The starting design is a 124-residue nanobody, and its target is a helix-turn-helix domain-containing protein.

Target sequence: MEKYLTSNSVCEMFHISKRTLNRWQEKTPWGVPFPAPAFGSDGGTMKRYLTTEVIAWEEKCQVSEPVKKAI

Starting design: EVQLVESGGGVVQPGRSLRLSCAASGFTITGYYMHWVRQAPGKGLEWIGNILRLGSTQYNPSLKSLVTISRDDSTNTLYLQMNSLRAEDTAIYYCARNDEIGRRSYSIEYFDSWGKGTLVTVSS

Predicted complex (target, then binder):
Amino acid sequence: MEKYLTSNSVCEMFHISKRTLNRWQEKTPWGVPFPAPAFGSDGGTMKRYLTTEVIAWEEKCQVSEPVKKAI
Amino acid sequence: EVQLVESGGGVVQPGRSLRLSCAASGFTITGYYMHWVRQAPGKGLEWIGNILRLGSTQYNPSLKSLVTISRDDSTNTLYLQMNSLRAEDTAIYYCARNDEIGRRSYSIEYFDSWGKGTLVTVSS
């Protein structure tokens, strides 16, 4: 397993756009924001995500309550 | 065409172990959550567990000590290892996939592809 994932790898894995991946940095439907890149930026060096942080995020989403409409 | 084909079922004695395989084609298994489900005679479907996109596994608590889910990404194959088999483990075993995250990933109505199943009979 690679230490880092690229934005492309994440998008292919989760079947999302890069725009969606950027929005996941703030908020996801599962109430757990996607991890920030370990390095890289929009318009600069390609973003790289720690594989261990994405693993932890997947696990957290599995036990989290779904985000609902505000009551 | 998406296909899931289970194999490795058969008649086994109580106390033995068995490894089931699920060969996937038409998609890459690391892009989906992959699941094992079983149905005993006259019973409903029982979720066994899954493997997440990056390889974390989750199990039905009642089965956790008896089963192990793994996959081989190079052969696009999902596995179920079952140990210390008992008569109540007699069932048709299915593999399935879904493209959900969170709590919907456990709901079988969101599984979008299923195998035909492989029969395991535990008989003395």
């Amino acid at each position: 397993m690679e230490k880092y994932l690229t934005s492309n790898s994440v998008c292919e894995m989760f079947h999302i756009s890069k725009r969606t991946l950027n929005r996941w940095q703030e908020k996801t439907p599962w109430g757990v924001p996607f991890p920030a890149p370990a390095f890289g930026s929009d318009g600069g060096t390609m973003k790289r995500y720690l594989t261990t942080e994405v693993i932890a995020w997947e696990e957290k989403c599995q036990v989290s309550e779904p985000v609902k409409k505000a009551i | 065409e998406v296909q899931l084909v289970e194999s490795g079922g058969g008649v086994v004695q109580p106390g033995r172990s068995l490894r089931l395989s699920c060969a996937a084609s038409g998609f890459t298994i690391t892009g989906y959550y992959m699941h094992w489900v079983r149905q005993a005679p006259g019973k409903g479907l029982e979720w066994i567990g899954n493997i997440l996109r990056l390889g974390s596994t989750q199990y039905n608590p009642s089965l956790k000590s008896l089963v192990t889910i793994s996959r081989d990404d190079s052969t696009n194959t999902l596995y179920l290892q079952m140990n210390s088999l008992r008569a109540e483990d007699t069932a048709i075993y299915y593999c399935a996939r879904n493209d959900e995250i969170g709590r919907r990933s456990y709901s079988i109505e969101y599984f979008d592809s299923w195998g035909k199943g492989t029969l395991v009979t535990v008989s003395s």

Every structure here is computed, and every gain or loss in binding is an estimate, not a measurement. Residues are numbered sequentially along each chain, not by an antibody scheme.

All three binding loops meet the target. CDR1 lies against target His15 and Glu58. CDR2 covers a hydrophobic patch around Met13, Val54 and Ile55 and hydrogen-bonds to Glu58 and Glu59, while CDR3 reaches Phe14, His15, Trp30 and the stretch from Cys61 to Pro66. Each trial alters the best design so far, called the template, and is compared with it.

## Trial 1: S105G

Could S105G in CDR3 give the binder a tighter hold on the target?

Prediction: No, a looser hold. Binder Ser105 hydrogen-bonds to target Gln62. The variant cannot be placed reliably, but glycine's lack of a hydroxyl is a plausible cause.

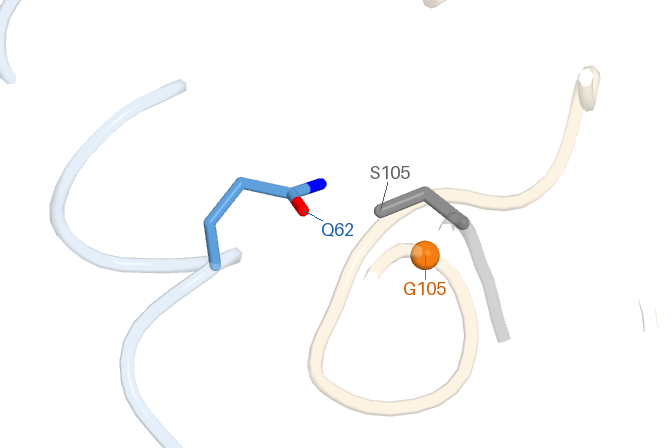
S105G beside target Gln62, with the old side chain gray, the new one orange and target residues blue. The close-ups each come from a single predicted structure, whose polar contacts are dashed; the text counts only contacts that most of the models share.

## Trial 2: Y32S and D99S

Would the variant with Y32S in CDR1 and D99S in CDR3 bind more weakly than the template, or more strongly?

Prediction: Far more weakly, most likely. Binder Tyr32 rests against target His15, and Asp99 hydrogen-bonds to it. Serines may be too short for either job, though no dependable pose emerges and the two effects cannot be separated.

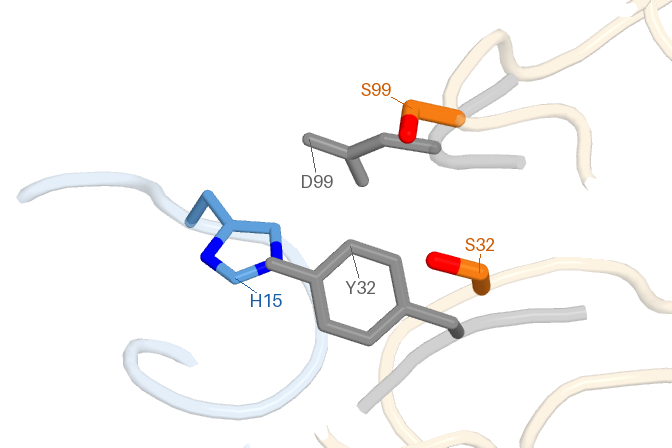
Y32S and D99S around target His15.

## Trial 3: T30S and Q58N

Relative to the template, would T30S in CDR1 with Q58N in CDR2 raise or lower binding?

Prediction: Lower it sharply, most likely. Binder Thr30 grazes target Met13, and binder Gln58 lies against target Gln62. Both side chains lose a carbon, but the variant's placement is uncertain and neither can be singled out.

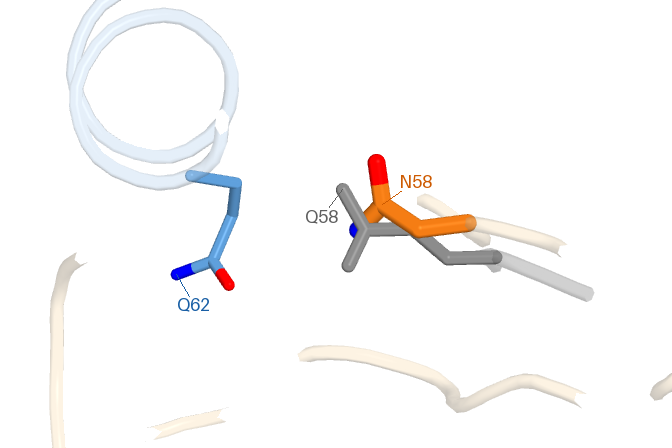
Q58N beside target Gln62.

## Trial 4: S56N

Does S56N in CDR2 disrupt association with the target?

Prediction: Yes, severely. Binder Ser56 sits against target Glu59 and hydrogen-bonds to it. Asparagine can also donate a hydrogen bond, but it yields no clear pose and may be too large here.

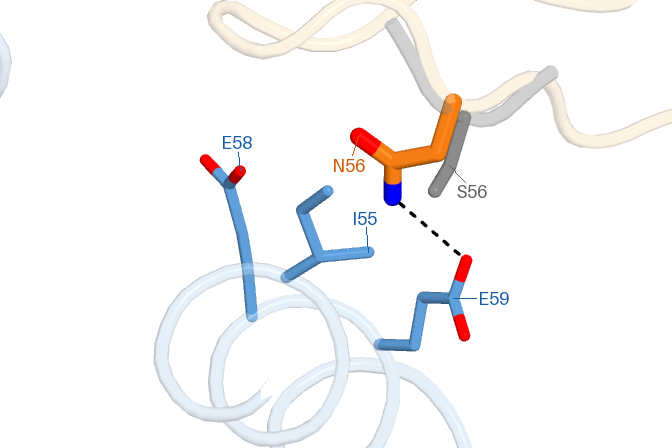
S56N with target Ile55, Glu58 and Glu59.

## Trial 5: Y32F

Is Y32F in CDR1 predicted to strengthen or weaken binding?

Prediction: It should strengthen it. Binder Phe32 rests on target His15 as tyrosine does, so the hydroxyl appears dispensable. Elsewhere, binder Ile101 gains contact with target Trp57 and moves its backbone hydrogen bond from Trp30 to Gln62, while binder Arg103 leaves target Pro66. The unchanged local contact does not explain the gain. Y32F joins the template.

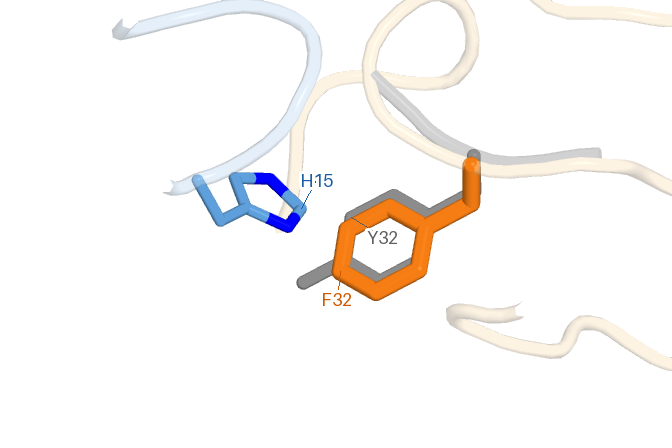
Y32F beside target His15.

## Trial 6: R53F

Could R53F in CDR2 tighten the binder's hold?

Prediction: No, a much looser hold. Binder Arg53 lies along target Met13 and Phe14 and hydrogen-bonds to the Met13 backbone, while its own backbone bonds to Glu58. Phenylalanine gives no reliable pose, perhaps because its rigid ring cannot donate the bond to Met13.

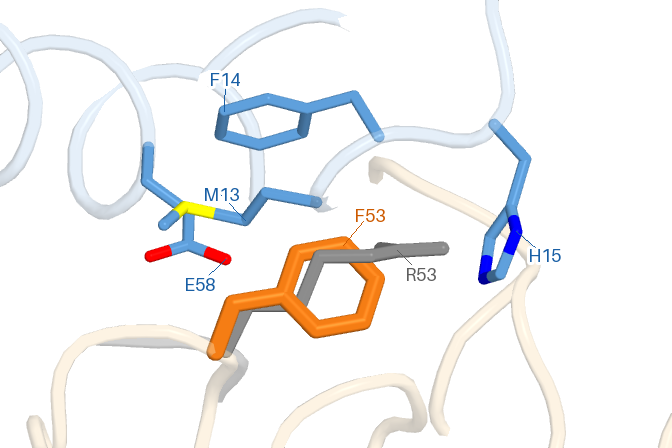
R53F with target Met13, Phe14, His15 and Glu58.

## Trial 7: I101V

Would I101V in CDR3 make binding weaker than the template's, or stronger?

Prediction: Much weaker, most likely. Binder Ile101 nestles among target Phe14, Trp24, Trp30, Trp57 and Cys61. Valine loses Trp24 and Trp57, and the backbone hydrogen bond shifts from Gln62 to Trp30. One carbon smaller, it probably underfills this aromatic pocket.

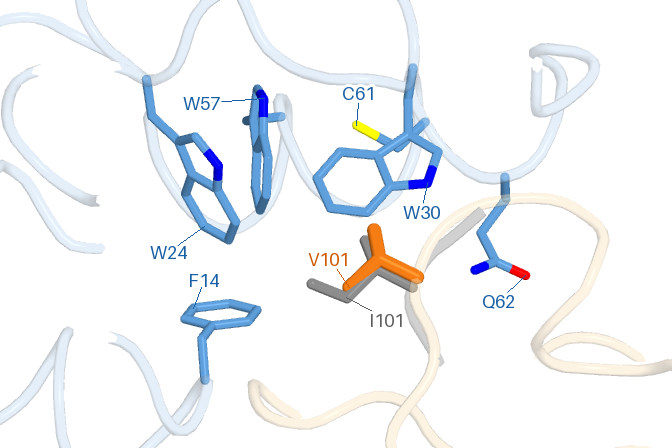
I101V among target Phe14, Trp24, Trp30, Trp57, Cys61 and Gln62.

## Trial 8: G102N and Y106T

Would G102N with Y106T, both in CDR3, be expected to raise or lower binding?

Prediction: Lower it greatly, most likely. The backbone of binder Gly102 hydrogen-bonds to target Gln62, which Tyr106 both bonds to and leans on. With no trustworthy pose, either lost glycine flexibility or the missing ring could be responsible.

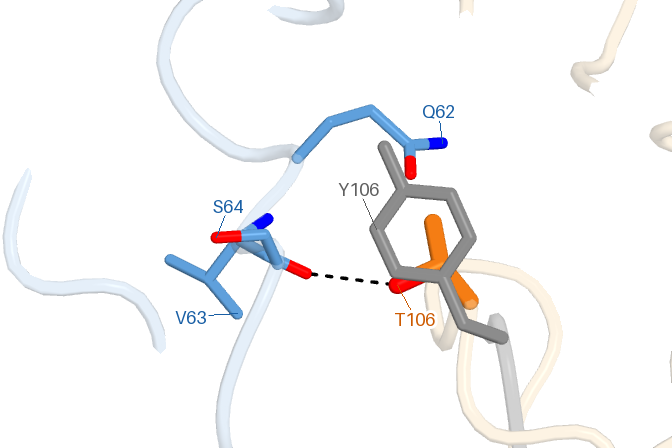
Y106T with target Gln62, Val63 and Ser64.

## Trial 9: R53Y

Does R53Y in CDR2 disrupt association?

Prediction: Yes, badly, and the binder finds no convincing position. Tyrosine has a hydrogen-bond donor, but its stiff ring presumably cannot follow arginine's path along target Met13 and Phe14 to the Met13 backbone.

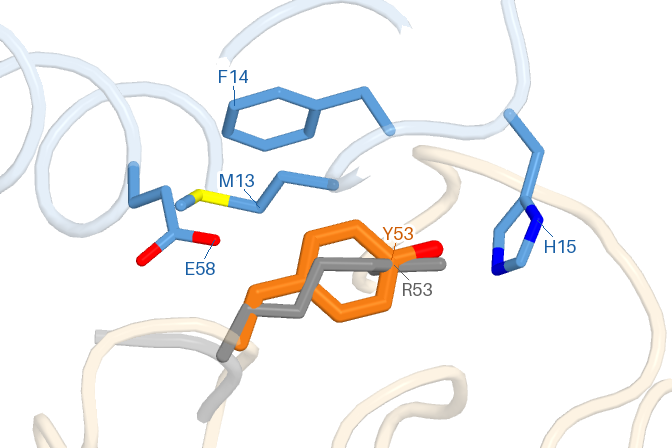
R53Y with target Met13, Phe14, His15 and Glu58.

## Trial 10: G102M

Is G102M in CDR3 predicted to strengthen or weaken binding?

Prediction: It should weaken it greatly. Binder Gly102 meets target Gln62 through its backbone. A long side chain may crowd that close approach or reshape the loop, although methionine's contacts remain unresolved.

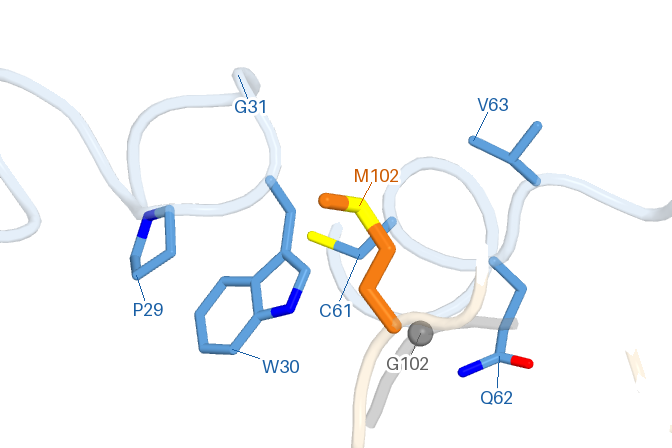
G102M with target Pro29, Trp30, Gly31, Cys61, Gln62 and Val63.

## Trial 11: T30I

Could T30I in CDR1 give the binder a tighter hold?

Prediction: No, a far looser one. Binder Thr30 only brushes target Met13, and the more hydrophobic isoleucine variant has no dependable pose. So slight a contact does not explain so large a loss.

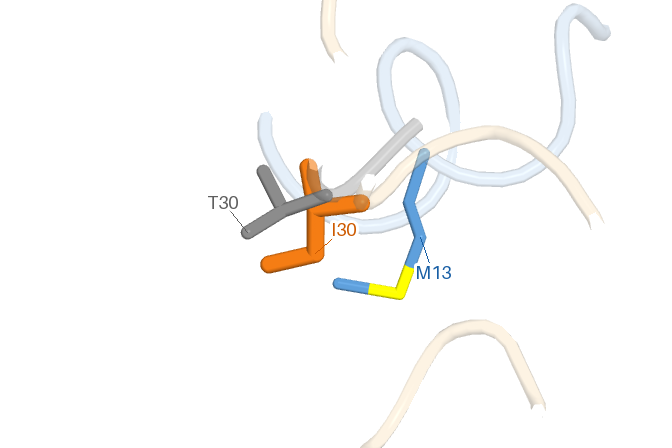
T30I beside target Met13.

## Trial 12: L54T and R103N

Would the variant with L54T in CDR2 and R103N in CDR3 bind more weakly or more strongly?

Prediction: Far more weakly, most likely. Binder Leu54 covers target Leu5, Met13, Val54 and Ile55, while binder Arg103 touches Ser64 and forms a salt bridge with Glu65. Threonine offers less hydrophobic surface and asparagine has no charge. Either could matter, and the new arrangement is uncertain.

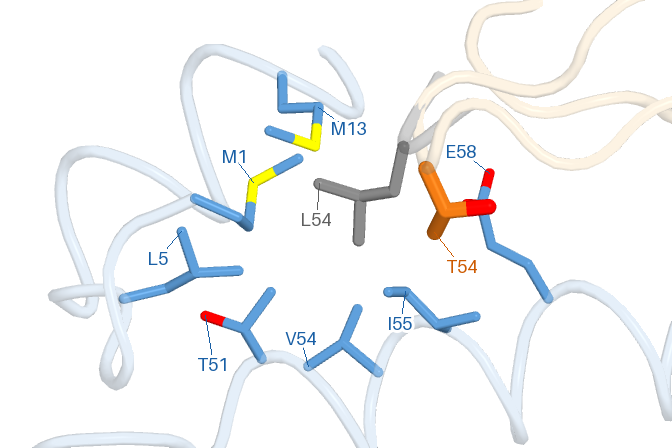
L54T laid onto the template's pose, near target Leu5, Met13, Val54, Ile55 and Glu58.

## Trial 13: D99G

Relative to the template, would D99G in CDR3 raise or lower binding?

Prediction: Lower it steeply, most likely. Glycine removes the carboxylate that hydrogen-bonds to target His15 and may also loosen the loop. The variant cannot be positioned with confidence.

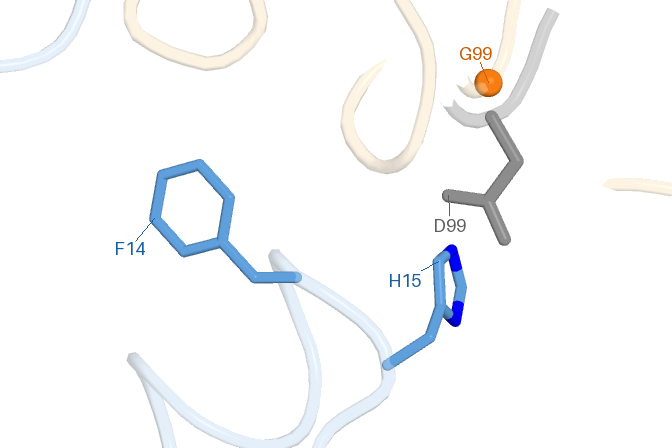
D99G with target Phe14 and His15.

## Trial 14: S56N

Does S56N disrupt association now that the template carries Phe32?

Prediction: Yes, severely again, and with no clear pose. The repeat suggests that the hydrogen bond to target Glu59 relies on serine's compact shape in either background.

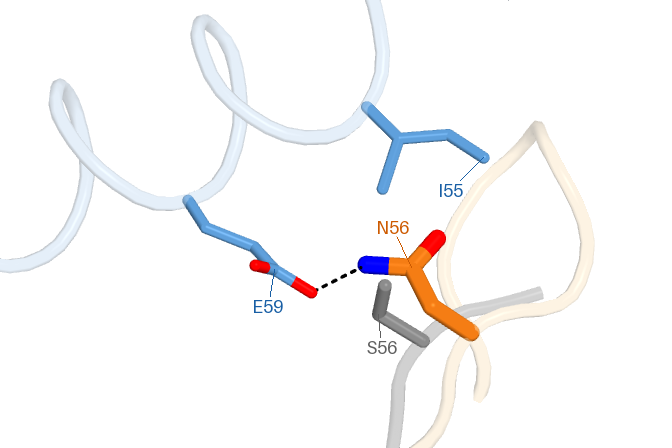
S56N with target Ile55 and Glu59.

## Trial 15: G31I

Is G31I in CDR1 predicted to strengthen or weaken binding?

Prediction: It should weaken it sharply. The backbone of binder Gly31 hydrogen-bonds to target His15. Branched isoleucine may restrict that backbone or crowd the target, though no reliable structure shows which.

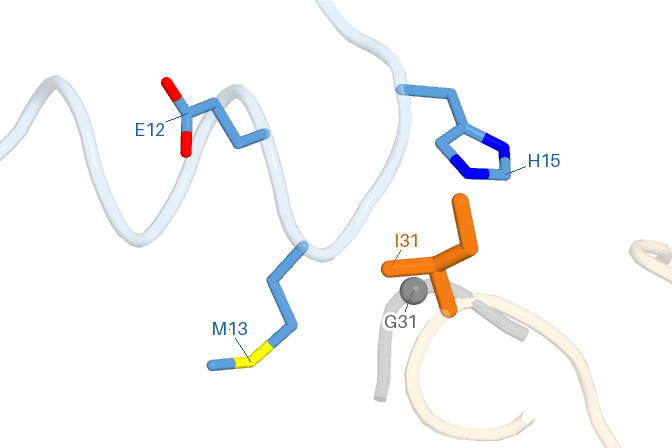
G31I with target Glu12, Met13 and His15.

## Trial 16: R53K

Could R53K in CDR2 tighten the binder's hold?

Prediction: Yes, a tighter hold. Binder Lys53 keeps arginine's contacts with target Met13, Phe14 and Glu58, suggesting that a flexible, positively charged donor suits this site where rings do not. Binder Ile101 regains its backbone bond to target Trp30 but leaves Phe14 and Trp57, and binder Gly31 loses its bond to His15. These shifts do not explain lysine's advantage. R53K joins the template.

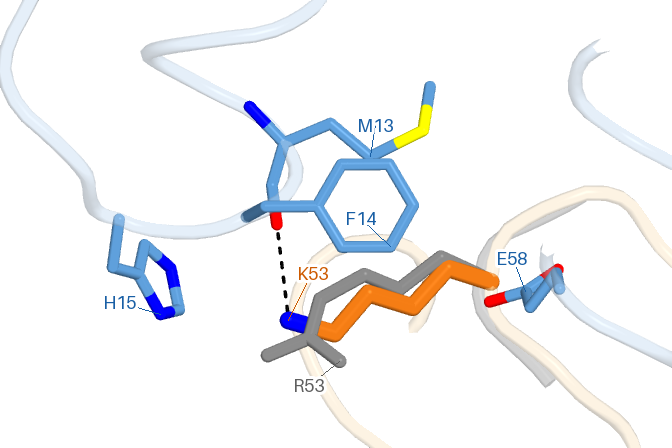
R53K with target Met13, Phe14, His15 and Glu58.

## Trial 17: Q58N

Would Q58N alone in CDR2 make binding weaker or stronger?

Prediction: Weaker, most likely. In this template, binder Gln58 lightly touches target Glu59 and Gln62, whereas the shorter asparagine skims only Gln62. Binder Gly102 also loses its backbone bond to Gln62, so the cost may be partly indirect.

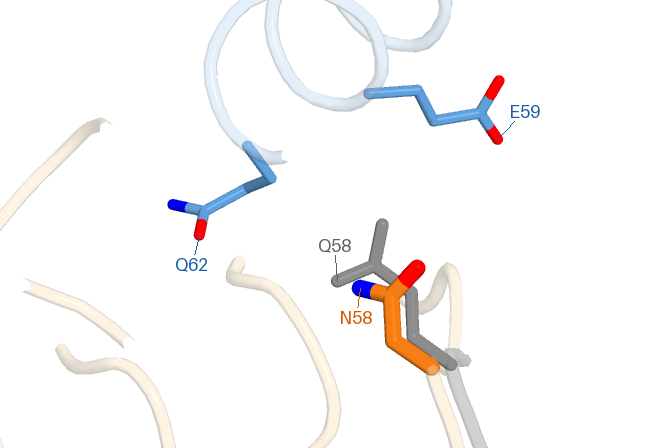
Q58N with target Glu59 and Gln62.

## Trial 18: I101M and I108F

Would I101M with I108F, both in CDR3, be expected to raise or lower binding?

Prediction: Raise it, most likely. Binder Ile101 contacts target Trp30 and Cys61. Met101 gives up the backbone bond to Trp30 but adds contact with Phe14, Trp57 and Gln62, plausibly because its longer, unbranched chain fits the pocket better. Binder position 108 has no lasting target contact before or after, yet an indirect contribution cannot be excluded. Both substitutions join the template.

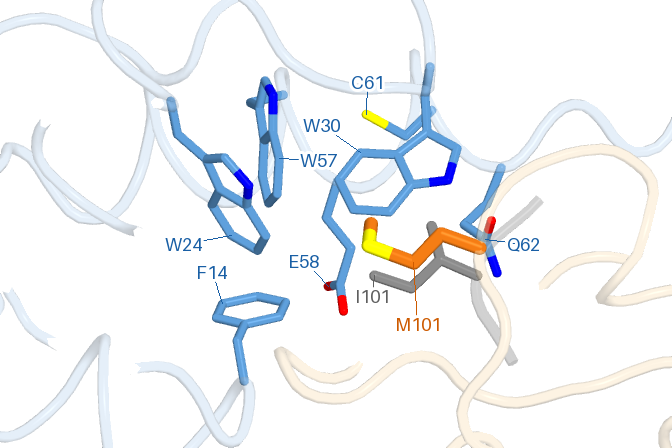
I101M among target Phe14, Trp24, Trp30, Trp57, Glu58, Cys61 and Gln62.

## Trial 19: G102R

Does G102R in CDR3 disrupt association?

Prediction: Yes, severely. The backbone of binder Gly102 hydrogen-bonds to target Gln62 and the Cys61 backbone. Arg102 loses both bonds and merely grazes Trp30, Cys61, Gln62 and Val63. Binder Met101 gains a backbone bond to Trp30 but leaves Phe14, and binder Ser105 loses its bond to Gln62. The added bulk probably displaces the loop.

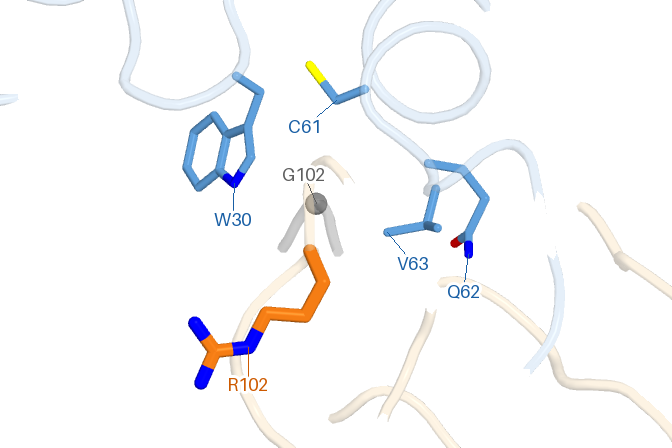
G102R with target Trp30, Cys61, Gln62 and Val63.

## What the target wants

The best design comes from trial 18 and carries Y32F, R53K, I101M and I108F. It is predicted to bind far better than the start, with a confidently modelled interface.

Final design: EVQLVESGGGVVQPGRSLRLSCAASGFTITGFYMHWVRQAPGKGLEWIGNILKLGSTQYNPSLKSLVTISRDDSTNTLYLQMNSLRAEDTAIYYCARNDEMGRRSYSFEYFDSWGKGTLVTVSS

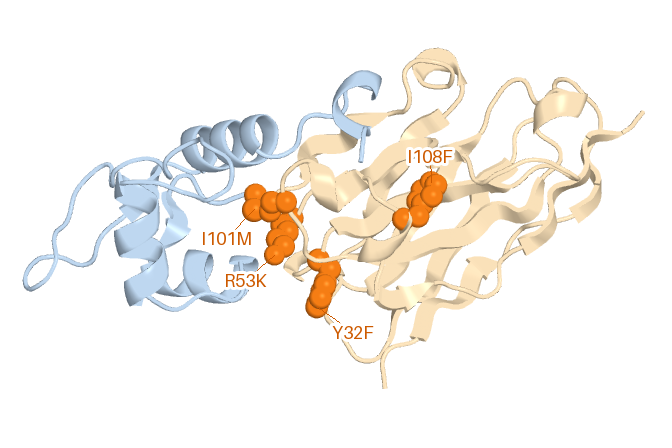
The final complex, with the target pale blue, the binder pale orange and side chains that differ from the start as orange spheres.

The predictions favor hydrophobic side chains at two sites: methionine at binder position 101, tested only alongside Phe108, in the target's aromatic pocket, and Leu54 on the patch formed by target Met13, Val54 and Ile55. Binder position 53 does best with a long, flexible donor, lysine ahead of arginine. Target His15 is best met by binder Phe32 and Asp99.

They also favor keeping the polar network. Binder Tyr33, never varied here, bonds to target Glu58, and compact Ser56 bonds to Glu59. Binder Gln58, Gly102, Ser105 and Tyr106 converge on target Gln62.

In the binder, the predictions argue against rings at 53, valine at 101, asparagine at 56 or 58, isoleucine at 30, stripping the polar side chains from 99 or 105, and bulky replacements for Gly31 or Gly102.